Mutations in a nanobody against a DUF192 domain protein

The target is a DUF192 domain-containing protein from Bacillaceae, and the binder is a nanobody of 121 residues.

Target sequence: MPKNSKLELNLTIPFTIKKANTFATRLKGLMFRKKPLIQEGLWITPCNSIHMCFMNFPIDVAFLNKNNQIVKLINNLQPWRFVAPVTDAYSVLELPAGVIEEFKLEIGQILDL

Starting nanobody sequence: EVQLVESGGGLVQPGGSLRLSCAASGRTFSIFLVGWFRQAPGKGRELVASIFVEDGDTYYPDSVEGRFTISRDNAKRMVYLQMNSLRAEDTAVYYCAAGSGETPERPYQYWGQGTQVTVSS

Predicted structure:
Amino acid sequence: MPKNSKLELNLTIPFTIKKANTFATRLKGLMFRKKPLIQEGLWITPCNSIHMCFMNFPIDVAFLNKNNQIVKLINNLQPWRFVAPVTDAYSVLELPAGVIEEFKLEIGQILDL
Amino acid sequence: EVQLVESGGGLVQPGGSLRLSCAASGRTFSIFLVGWFRQAPGKGRELVASIFVEDGDTYYPDSVEGRFTISRDNAKRMVYLQMNSLRAEDTAVYYCAAGSGETPERPYQYWGQGTQVTVSS
Repeated sequence: MPKNSKLELNLTIPFTIKKANTFATRLKGLMFRKKPLIQEGLWITPCNSIHMCFMNFPIDVAFLNKNNQIVKLINNLQPWRFVAPVTDAYSVLELPAGVIEEFKLEIGQILDL
Repeated sequence: EVQLVESGGGLVQPGGSLRLSCAASGRTFSIFLVGWFRQAPGKGRELVASIFVEDGDTYYPDSVEGRFTISRDNAKRMVYLQMNSLRAEDTAVYYCAAGSGETPERPYQYWGQGTQVTVSS
């Protein structure tokens, strides 16, 4: 039996996750939104980079491969910053700031989305 | 190959209102952001309103929030800036701008010639 049972292969975050999978919704993302995410997130696919233009609040970010496995995490990404394309990333999950620490998200975990 | 022409500028008293118009022509299929900027003498250009074309959602900096409203008329290819409760510090040249939004450093690629707004006390 695995010794690392706390490192779940399929982790579900108990938030409402909206999917952005059209050109316009991927471009818009969370732009112009005034209030922070509250128990919700945005799953942008396909996507391997992020820009925070016209954002009003920081977010936590998970970059995922095609199996929804975490390949990169960024805590508290600030407005008006951007992240260059991430190798092996296929999608991006934008979450409320603090969620990575709260749910102990780690590289290698697979998210149930 | 997008052209923007502003109109509606002028002289107005403090507390007054003015409506600016921006007529767009040319190949607008790649335009996802339209906005209004202003530039006071000796200062840089500053964004005062933006609209996302697909959903009509709007963005305002705190300096004009509640006083300025951006809107659009897609049938006429027009974007408007309604300016209420005008103050002396709103005196500036106002520019209409449009772009794709895909380049974070330069989200607006096309600019009008500007229209002068003067708020005289």

Both chains are numbered sequentially as shown. The structures are computed, and each effect on binding is likewise a calculation, resting on how a structure prediction model rates the interface; nothing here is measured.

The site on the target combines a helical stretch, Phe23 to Lys28, with loops that contribute Met31, Phe32, Lys34, Pro46, Cys47, Ser49 to Phe54, and Phe82. It is largely greasy and aromatic, with positive charge from Arg26, Lys28 and Lys34. In the starting model, the nanobody's Phe32 in CDR1 lies against target Phe23 and Leu27, while its Phe52 in CDR2 covers Leu27, Lys28 and Phe32. Binder Asp55 and Asp57 both form salt bridges with target Lys28, and framework Glu65 forms one with Lys34. From CDR3, Glu102 meets Phe23, Pro104 meets His51, and Tyr108 meets Phe54.

The first step puts histidine in place of Asp55, the CDR2 residue that pairs with target Lys28. The mutation is predicted to be damaging, and the working design stays as it is. The model does not place the variant reliably, so its new contacts cannot be read. A likely reason is the loss of a negative charge facing a lysine, which histidine cannot replace.

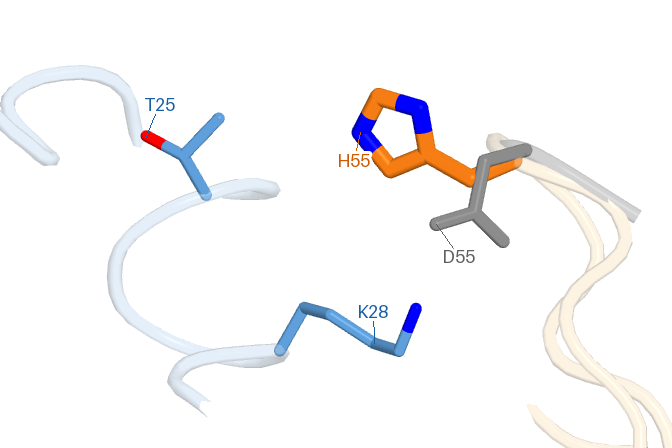
Histidine in place of binder Asp55, near target Thr25 and Lys28, with the old side chain in gray, the new one in orange and the target's residues in blue; the variant is laid onto the earlier pose. Throughout, dashed lines are the polar contacts of just the one model drawn; the description keeps to bonds found in a majority of the models.

Next comes tyrosine in place of Phe52, whose ring rests on target Leu27, Lys28 and Phe32. This is expected to hurt binding, and Phe52 is kept. Again the variant has no dependable placement. The two side chains differ only by a hydroxyl, so the added polarity may be unwelcome in a greasy contact.

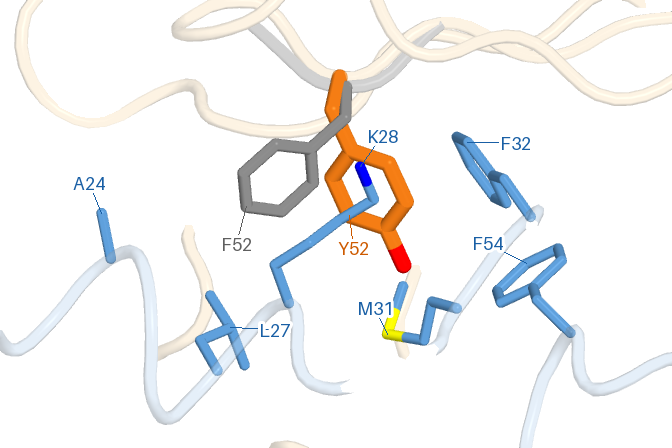
Tyrosine in place of binder Phe52, laid onto the earlier pose, with target Leu27, Lys28, Met31 and Phe32 among the residues drawn.

The same hydroxyl is then removed elsewhere: phenylalanine in place of Tyr108, a CDR3 residue lying against target Phe54. The mutation is predicted to be tolerated, with no real change, and it is not carried forward. Phe108 still covers Phe54, while the pose shifts: framework Phe37 gains contact with Phe54, and Leu47 and Ser50 with target Phe32, as Phe32, Phe52 and Asp57 of the binder each lose a contact. The aromatic ring probably matters more here than the hydroxyl.

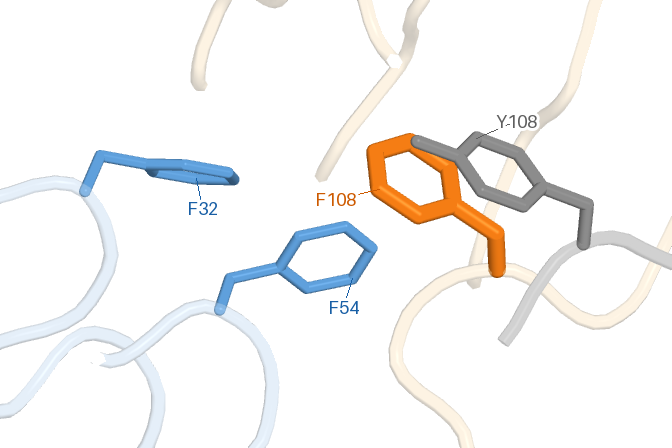
Phenylalanine in place of binder Tyr108, beside target Phe32 and Phe54.

Four mutations now arrive together: proline in place of Ser50, threonine in place of Phe52, aspartate in place of Glu54, and valine in place of Pro104. Ser50 only grazes target Phe32, Phe52 covers Leu27, Lys28 and Phe32, Glu54 lies against Ala24, and Pro104 sits on His51. Together they are predicted to weaken binding, and none is kept. With no trustworthy pose, the fault cannot be assigned, though losing the broad ring at position 52 is a plausible contributor.

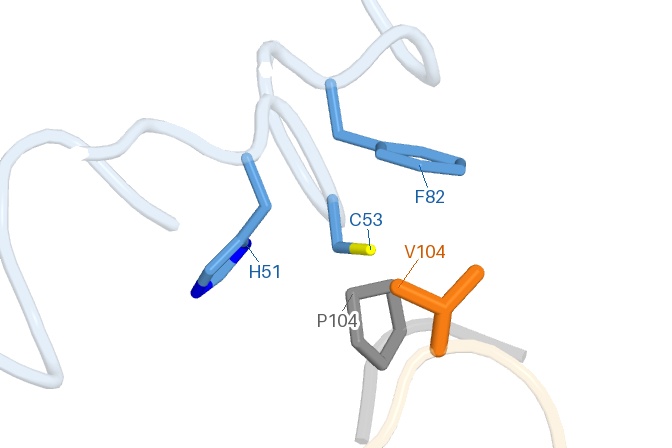
Valine in place of binder Pro104, laid onto the earlier pose, with target His51, Cys53 and Phe82.

Position 55 returns, this time with leucine in place of Asp55 and its salt bridge to target Lys28. The mutation is predicted to be advantageous, and Leu55 joins the working design. It lies against target Ala24, Thr25 and Lys28. The pose shifts too, with Leu47 and Ser50 now meeting target Phe32 and Tyr59 reaching Lys34, while Phe32 loses Phe23, Phe52 loses Leu27 and Asp57 loses its contact with target Phe32. Leucine probably gains more from nonpolar contact than it gives up in charge, particularly as Asp57 still pairs with Lys28.

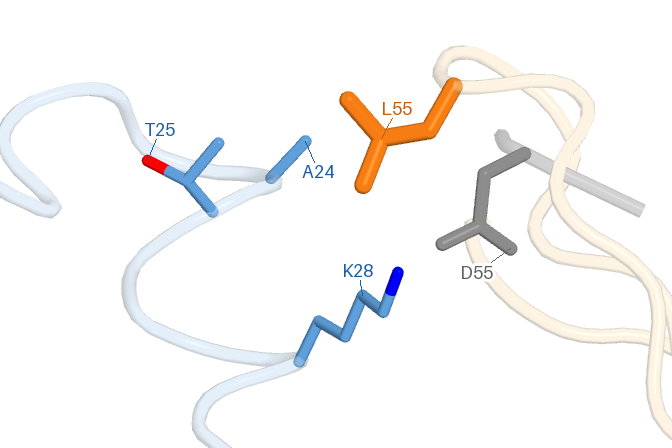
Leucine in place of binder Asp55, beside target Ala24, Thr25 and Lys28.

The following step combines methionine in place of Val34, aspartate in place of Leu55, alanine in place of Ser100, and phenylalanine in place of Tyr108. Val34 has no steady contact with the target, Leu55 covers Ala24, Thr25 and Lys28, Ser100 just reaches Phe23, and Tyr108 lies against Phe54. The set is predicted to diminish binding severely and is dropped. The contacts of the variant are unresolved. Restoring Asp55 gives up the nonpolar contact of Leu55, which fits the direction of the result, but the share of each mutation is unknown.

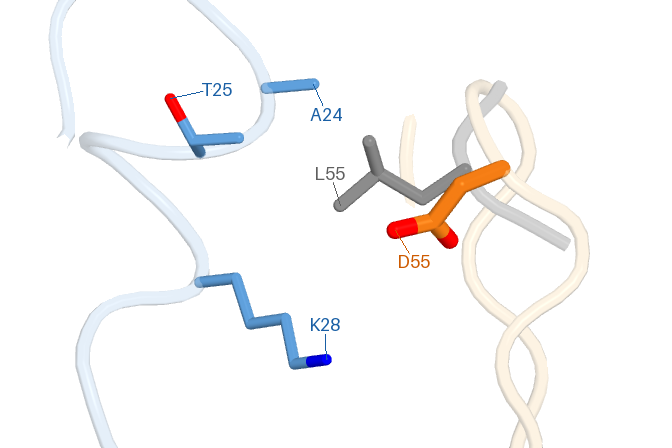
Aspartate in place of binder Leu55, laid onto the earlier pose, with target Ala24, Thr25 and Lys28.

Another group of four follows: glycine in place of Phe32, tyrosine in place of Gly101, glycine in place of Pro104, and proline in place of Arg106. Phe32 lies on target Leu27, which Gly101 only brushes; Pro104 packs against His51 and hydrogen-bonds to it through its own backbone; Arg106 has no steady contact. The combination is predicted to boost binding, and all four mutations are carried forward. Tyr101 now covers Phe23, Ala24 and Leu27, whereas Gly32 has only a faint contact with Leu27, and neither Gly104 nor Pro106 holds a steady one. Tyr59 also loses Lys34, and Glu105 loses Phe82. The new aromatic surface of Tyr101 may outweigh these losses, though the gain belongs to the group.

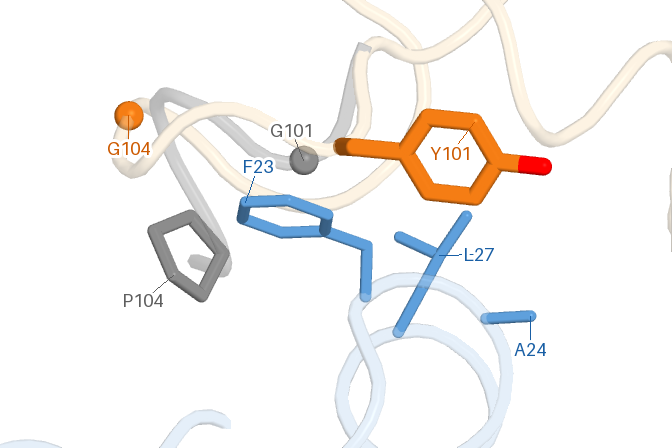
Tyrosine in place of binder Gly101 and glycine in place of Pro104, with the old binder laid onto the new pose and target Phe23, Ala24 and Leu27 drawn.

Attention moves to CDR1 and CDR2, with phenylalanine in place of Leu33, tyrosine in place of Phe52, tryptophan in place of Glu54, and glycine in place of Tyr59. Leu33 lightly touches target Leu27 and Met31, Phe52 spans Leu27, Lys28, Met31 and Phe32, Glu54 meets Ala24, and Tyr59 meets Phe32. Binding is predicted to weaken sharply, so the working design is unchanged. No reliable pose shows what replaces the old contacts. Glycine removes the ring of Tyr59, one possible cause among four.

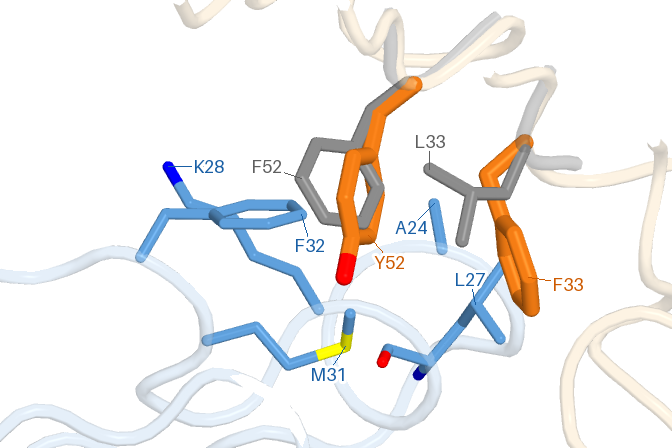
Tyrosine in place of binder Phe52 and phenylalanine in place of Leu33, laid onto the earlier pose, with target Leu27, Lys28, Met31 and Phe32 among the residues drawn.

A different set places aspartate at Leu33, glutamate at Phe52, valine at Tyr59 and glutamine at Pro106. The first three positions have the contacts just described; Pro106 still has no steady one. This set, too, is expected to hurt binding badly, and it is discarded. Its interface is unresolved, but putting two acidic groups where Leu33 and Phe52 meet nonpolar residues is probably costly.

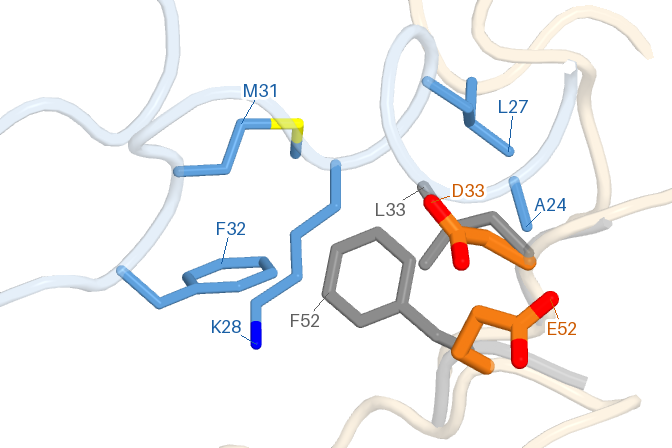
Glutamate in place of binder Phe52 and aspartate in place of Leu33, laid onto the earlier pose, with target Leu27, Lys28, Met31 and Phe32 among the residues drawn.

The next four mutations are leucine in place of Ser50, phenylalanine in place of Leu55, proline in place of Tyr101, and aspartate in place of Tyr108. Ser50 lies against target Phe32, Leu55 against Ala24 and Lys28, Tyr101 against Phe23, Ala24 and Leu27, and Tyr108 against Phe54. Together they are predicted to be highly damaging, and the working design keeps its residues. The variant's contacts cannot be read. Two aromatic side chains disappear at once, a likely but unseparated part of the loss.

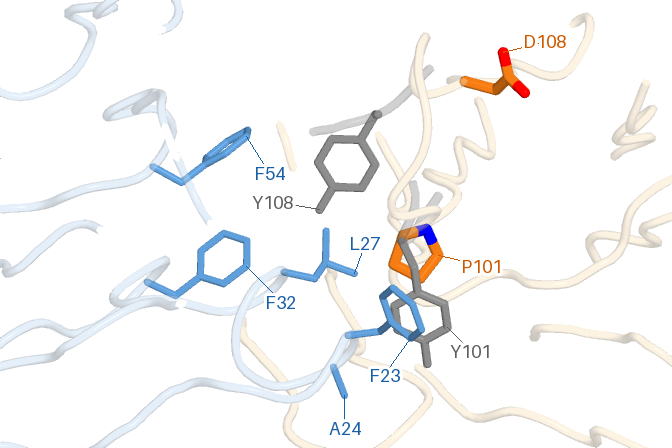
Proline in place of binder Tyr101 and aspartate in place of Tyr108, laid onto the earlier pose, with target Phe23, Ala24, Leu27, Phe32 and Phe54.

A single small change follows at the start of CDR3: serine in place of Gly99, which has no steady contact with the target. It is predicted to strengthen binding greatly, and Ser99 enters the working design. Ser99 does not touch the target either; the recorded gain is Thr103 meeting target Arg26. That one contact hardly explains so large an effect. Serine is less flexible than glycine, so a steadier loop is possible, but this remains a guess.

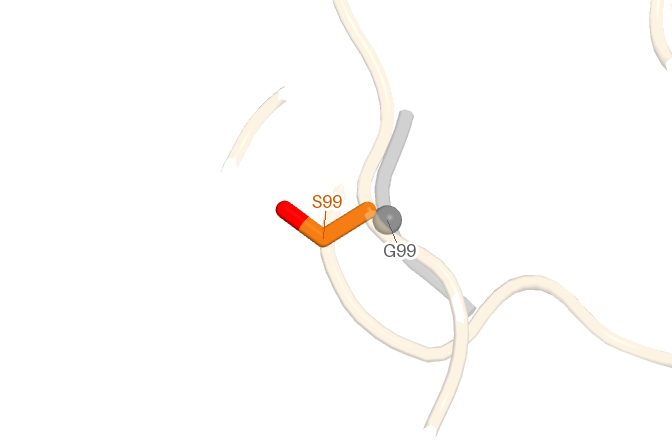
Serine in place of binder Gly99, with no target residue close enough to be drawn.

In CDR2, threonine replaces Val53, another residue without a steady target contact. The mutation is predicted to be neutral, and valine stays. Thr53 makes no steady contact either, which fits a side chain whose polarity matters little to the interface.

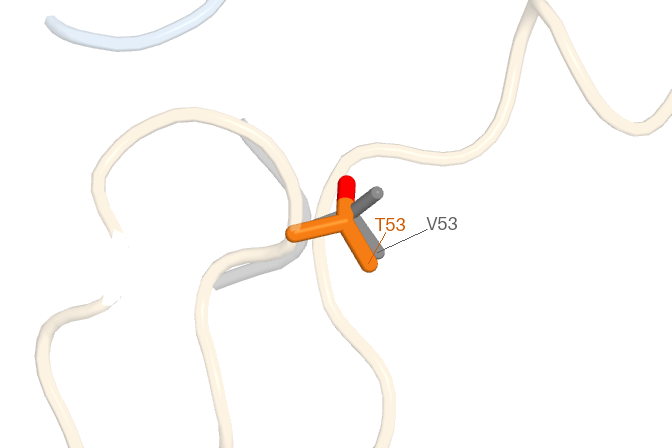
Threonine in place of binder Val53, with no target residue close enough to be drawn.

CDR1 is tested again with histidine in place of Gly32, which barely meets target Leu27. The predicted effect is strongly damaging, and Gly32 remains. His32 makes the same faint contact with Leu27, but Tyr101 loses Ala24. The larger, more polar side chain may disturb the packing around Tyr101, although one lost contact seems little for so large a drop.

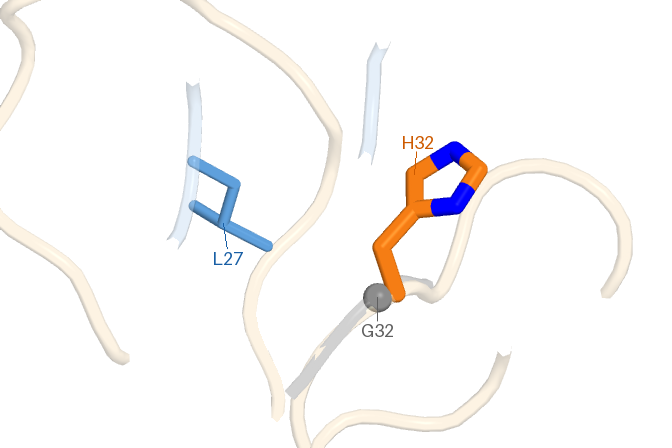
Histidine in place of binder Gly32, beside target Leu27.

Another combination brings tyrosine in place of Ser50, phenylalanine in place of Tyr59, tyrosine in place of Ser100, and lysine in place of Tyr101. Ser50 and Tyr59 both lie against target Phe32, Ser100 grazes Leu27, and Tyr101 covers Phe23, Ala24 and Leu27. Binding is predicted to fall steeply, and all four are rejected. The pose is too uncertain to show new contacts. Lysine lacks the aromatic ring of Tyr101 and adds charge near a nonpolar patch, which may contribute.

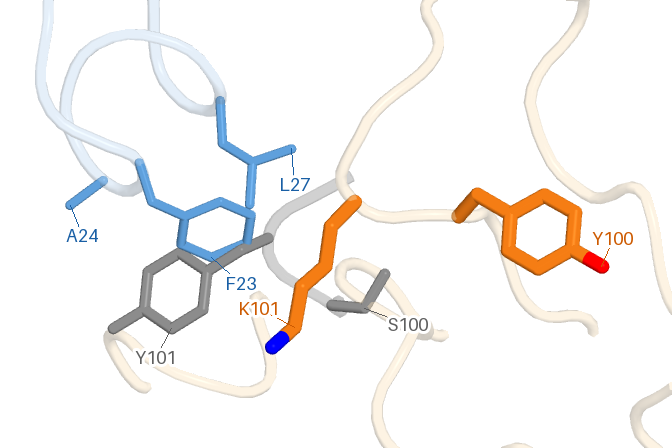
Lysine in place of binder Tyr101 and tyrosine in place of Ser100, with target Phe23, Ala24 and Leu27.

Position 101 is then changed alone, to leucine in place of Tyr101 and its contacts with Phe23, Ala24 and Leu27. This is predicted to diminish binding greatly, so tyrosine stays. Leu101 still meets Phe23 and Leu27 but no longer Ala24. Greasiness alone does not seem sufficient; the broad aromatic ring probably matters.

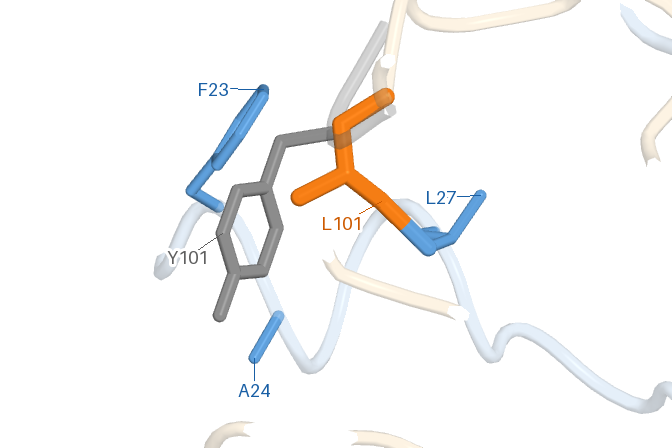
Leucine in place of binder Tyr101, beside target Phe23, Ala24 and Leu27.

Phenylalanine in place of Gly104 comes next, at a point where glycine only skims target Ser49, Ile50 and His51. The mutation is expected to hurt, and Gly104 is retained. Phe104 does pack against Cys47 and Ser49, so added contact does not bring a predicted benefit. Its bulk may fit this part of the loop poorly.

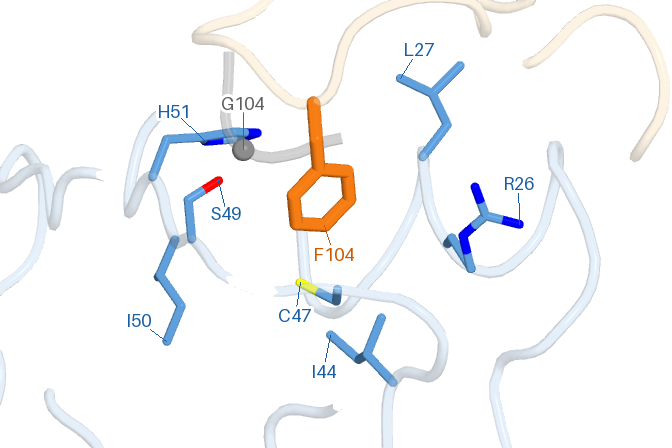
Phenylalanine in place of binder Gly104, with target Cys47, Ser49, Ile50 and His51 among the residues drawn.

At Leu33, which now lies against target Met31, tryptophan is introduced. The change is predicted to be severely damaging, and leucine is kept. The model gives no dependable view of Trp33. Its much larger side chain may be too big for the space leucine fills.

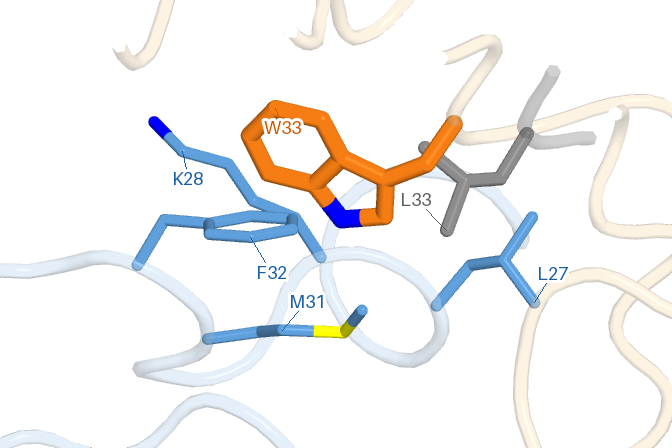
Tryptophan in place of binder Leu33, laid onto the earlier pose, with target Leu27, Lys28, Met31 and Phe32.

The best design overall is therefore the one reached with serine at position 99. It combines Leu55, Gly32, Tyr101, Gly104, Pro106 and Ser99, and is predicted to bind far better than the starting nanobody.

Final nanobody sequence: EVQLVESGGGLVQPGGSLRLSCAASGRTFSIGLVGWFRQAPGKGRELVASIFVELGDTYYPDSVEGRFTISRDNAKRMVYLQMNSLRAEDTAVYYCAASSYETGEPPYQYWGQGTQVTVSS

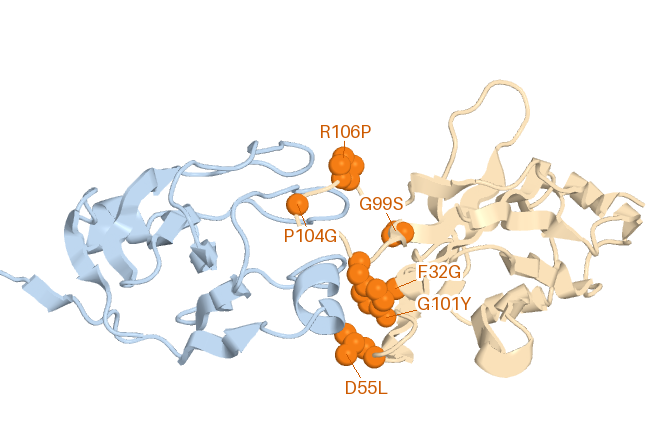
The whole final complex, with the target in pale blue, the binder in pale orange and the side chains that differ from the start as orange spheres.

What the predictions favor for this target is a mostly nonpolar, aromatic surface with a little well-placed negative charge. On the binder, Tyr101 carries the contact with target Phe23, Ala24 and Leu27; leucine is a poor substitute, and proline and lysine appear only in losing groups. Position 52 favors phenylalanine over tyrosine beside Lys28, Met31 and Phe32, and the polar or acidic replacements fare badly in company. Leucine suits position 55, against Ala24 and Lys28, better than aspartate, while Asp57 keeps the salt bridge to Lys28. At position 108 an aromatic ring is the safe choice against Phe54, since tyrosine and phenylalanine score alike in the one direct comparison.

Leu33 is best left at moderate size, because tryptophan is predicted to be costly. Gly32 is preferred to histidine, and Gly104 to phenylalanine, but their advantage over the original Phe32 and Pro104 was never separated from the other changes made with them. Ser99 is worth keeping even though its benefit is unexplained. The predictions advise against bulk at tight loop positions, against charge in the greasy patches, and against assuming that an extra contact means a better interface.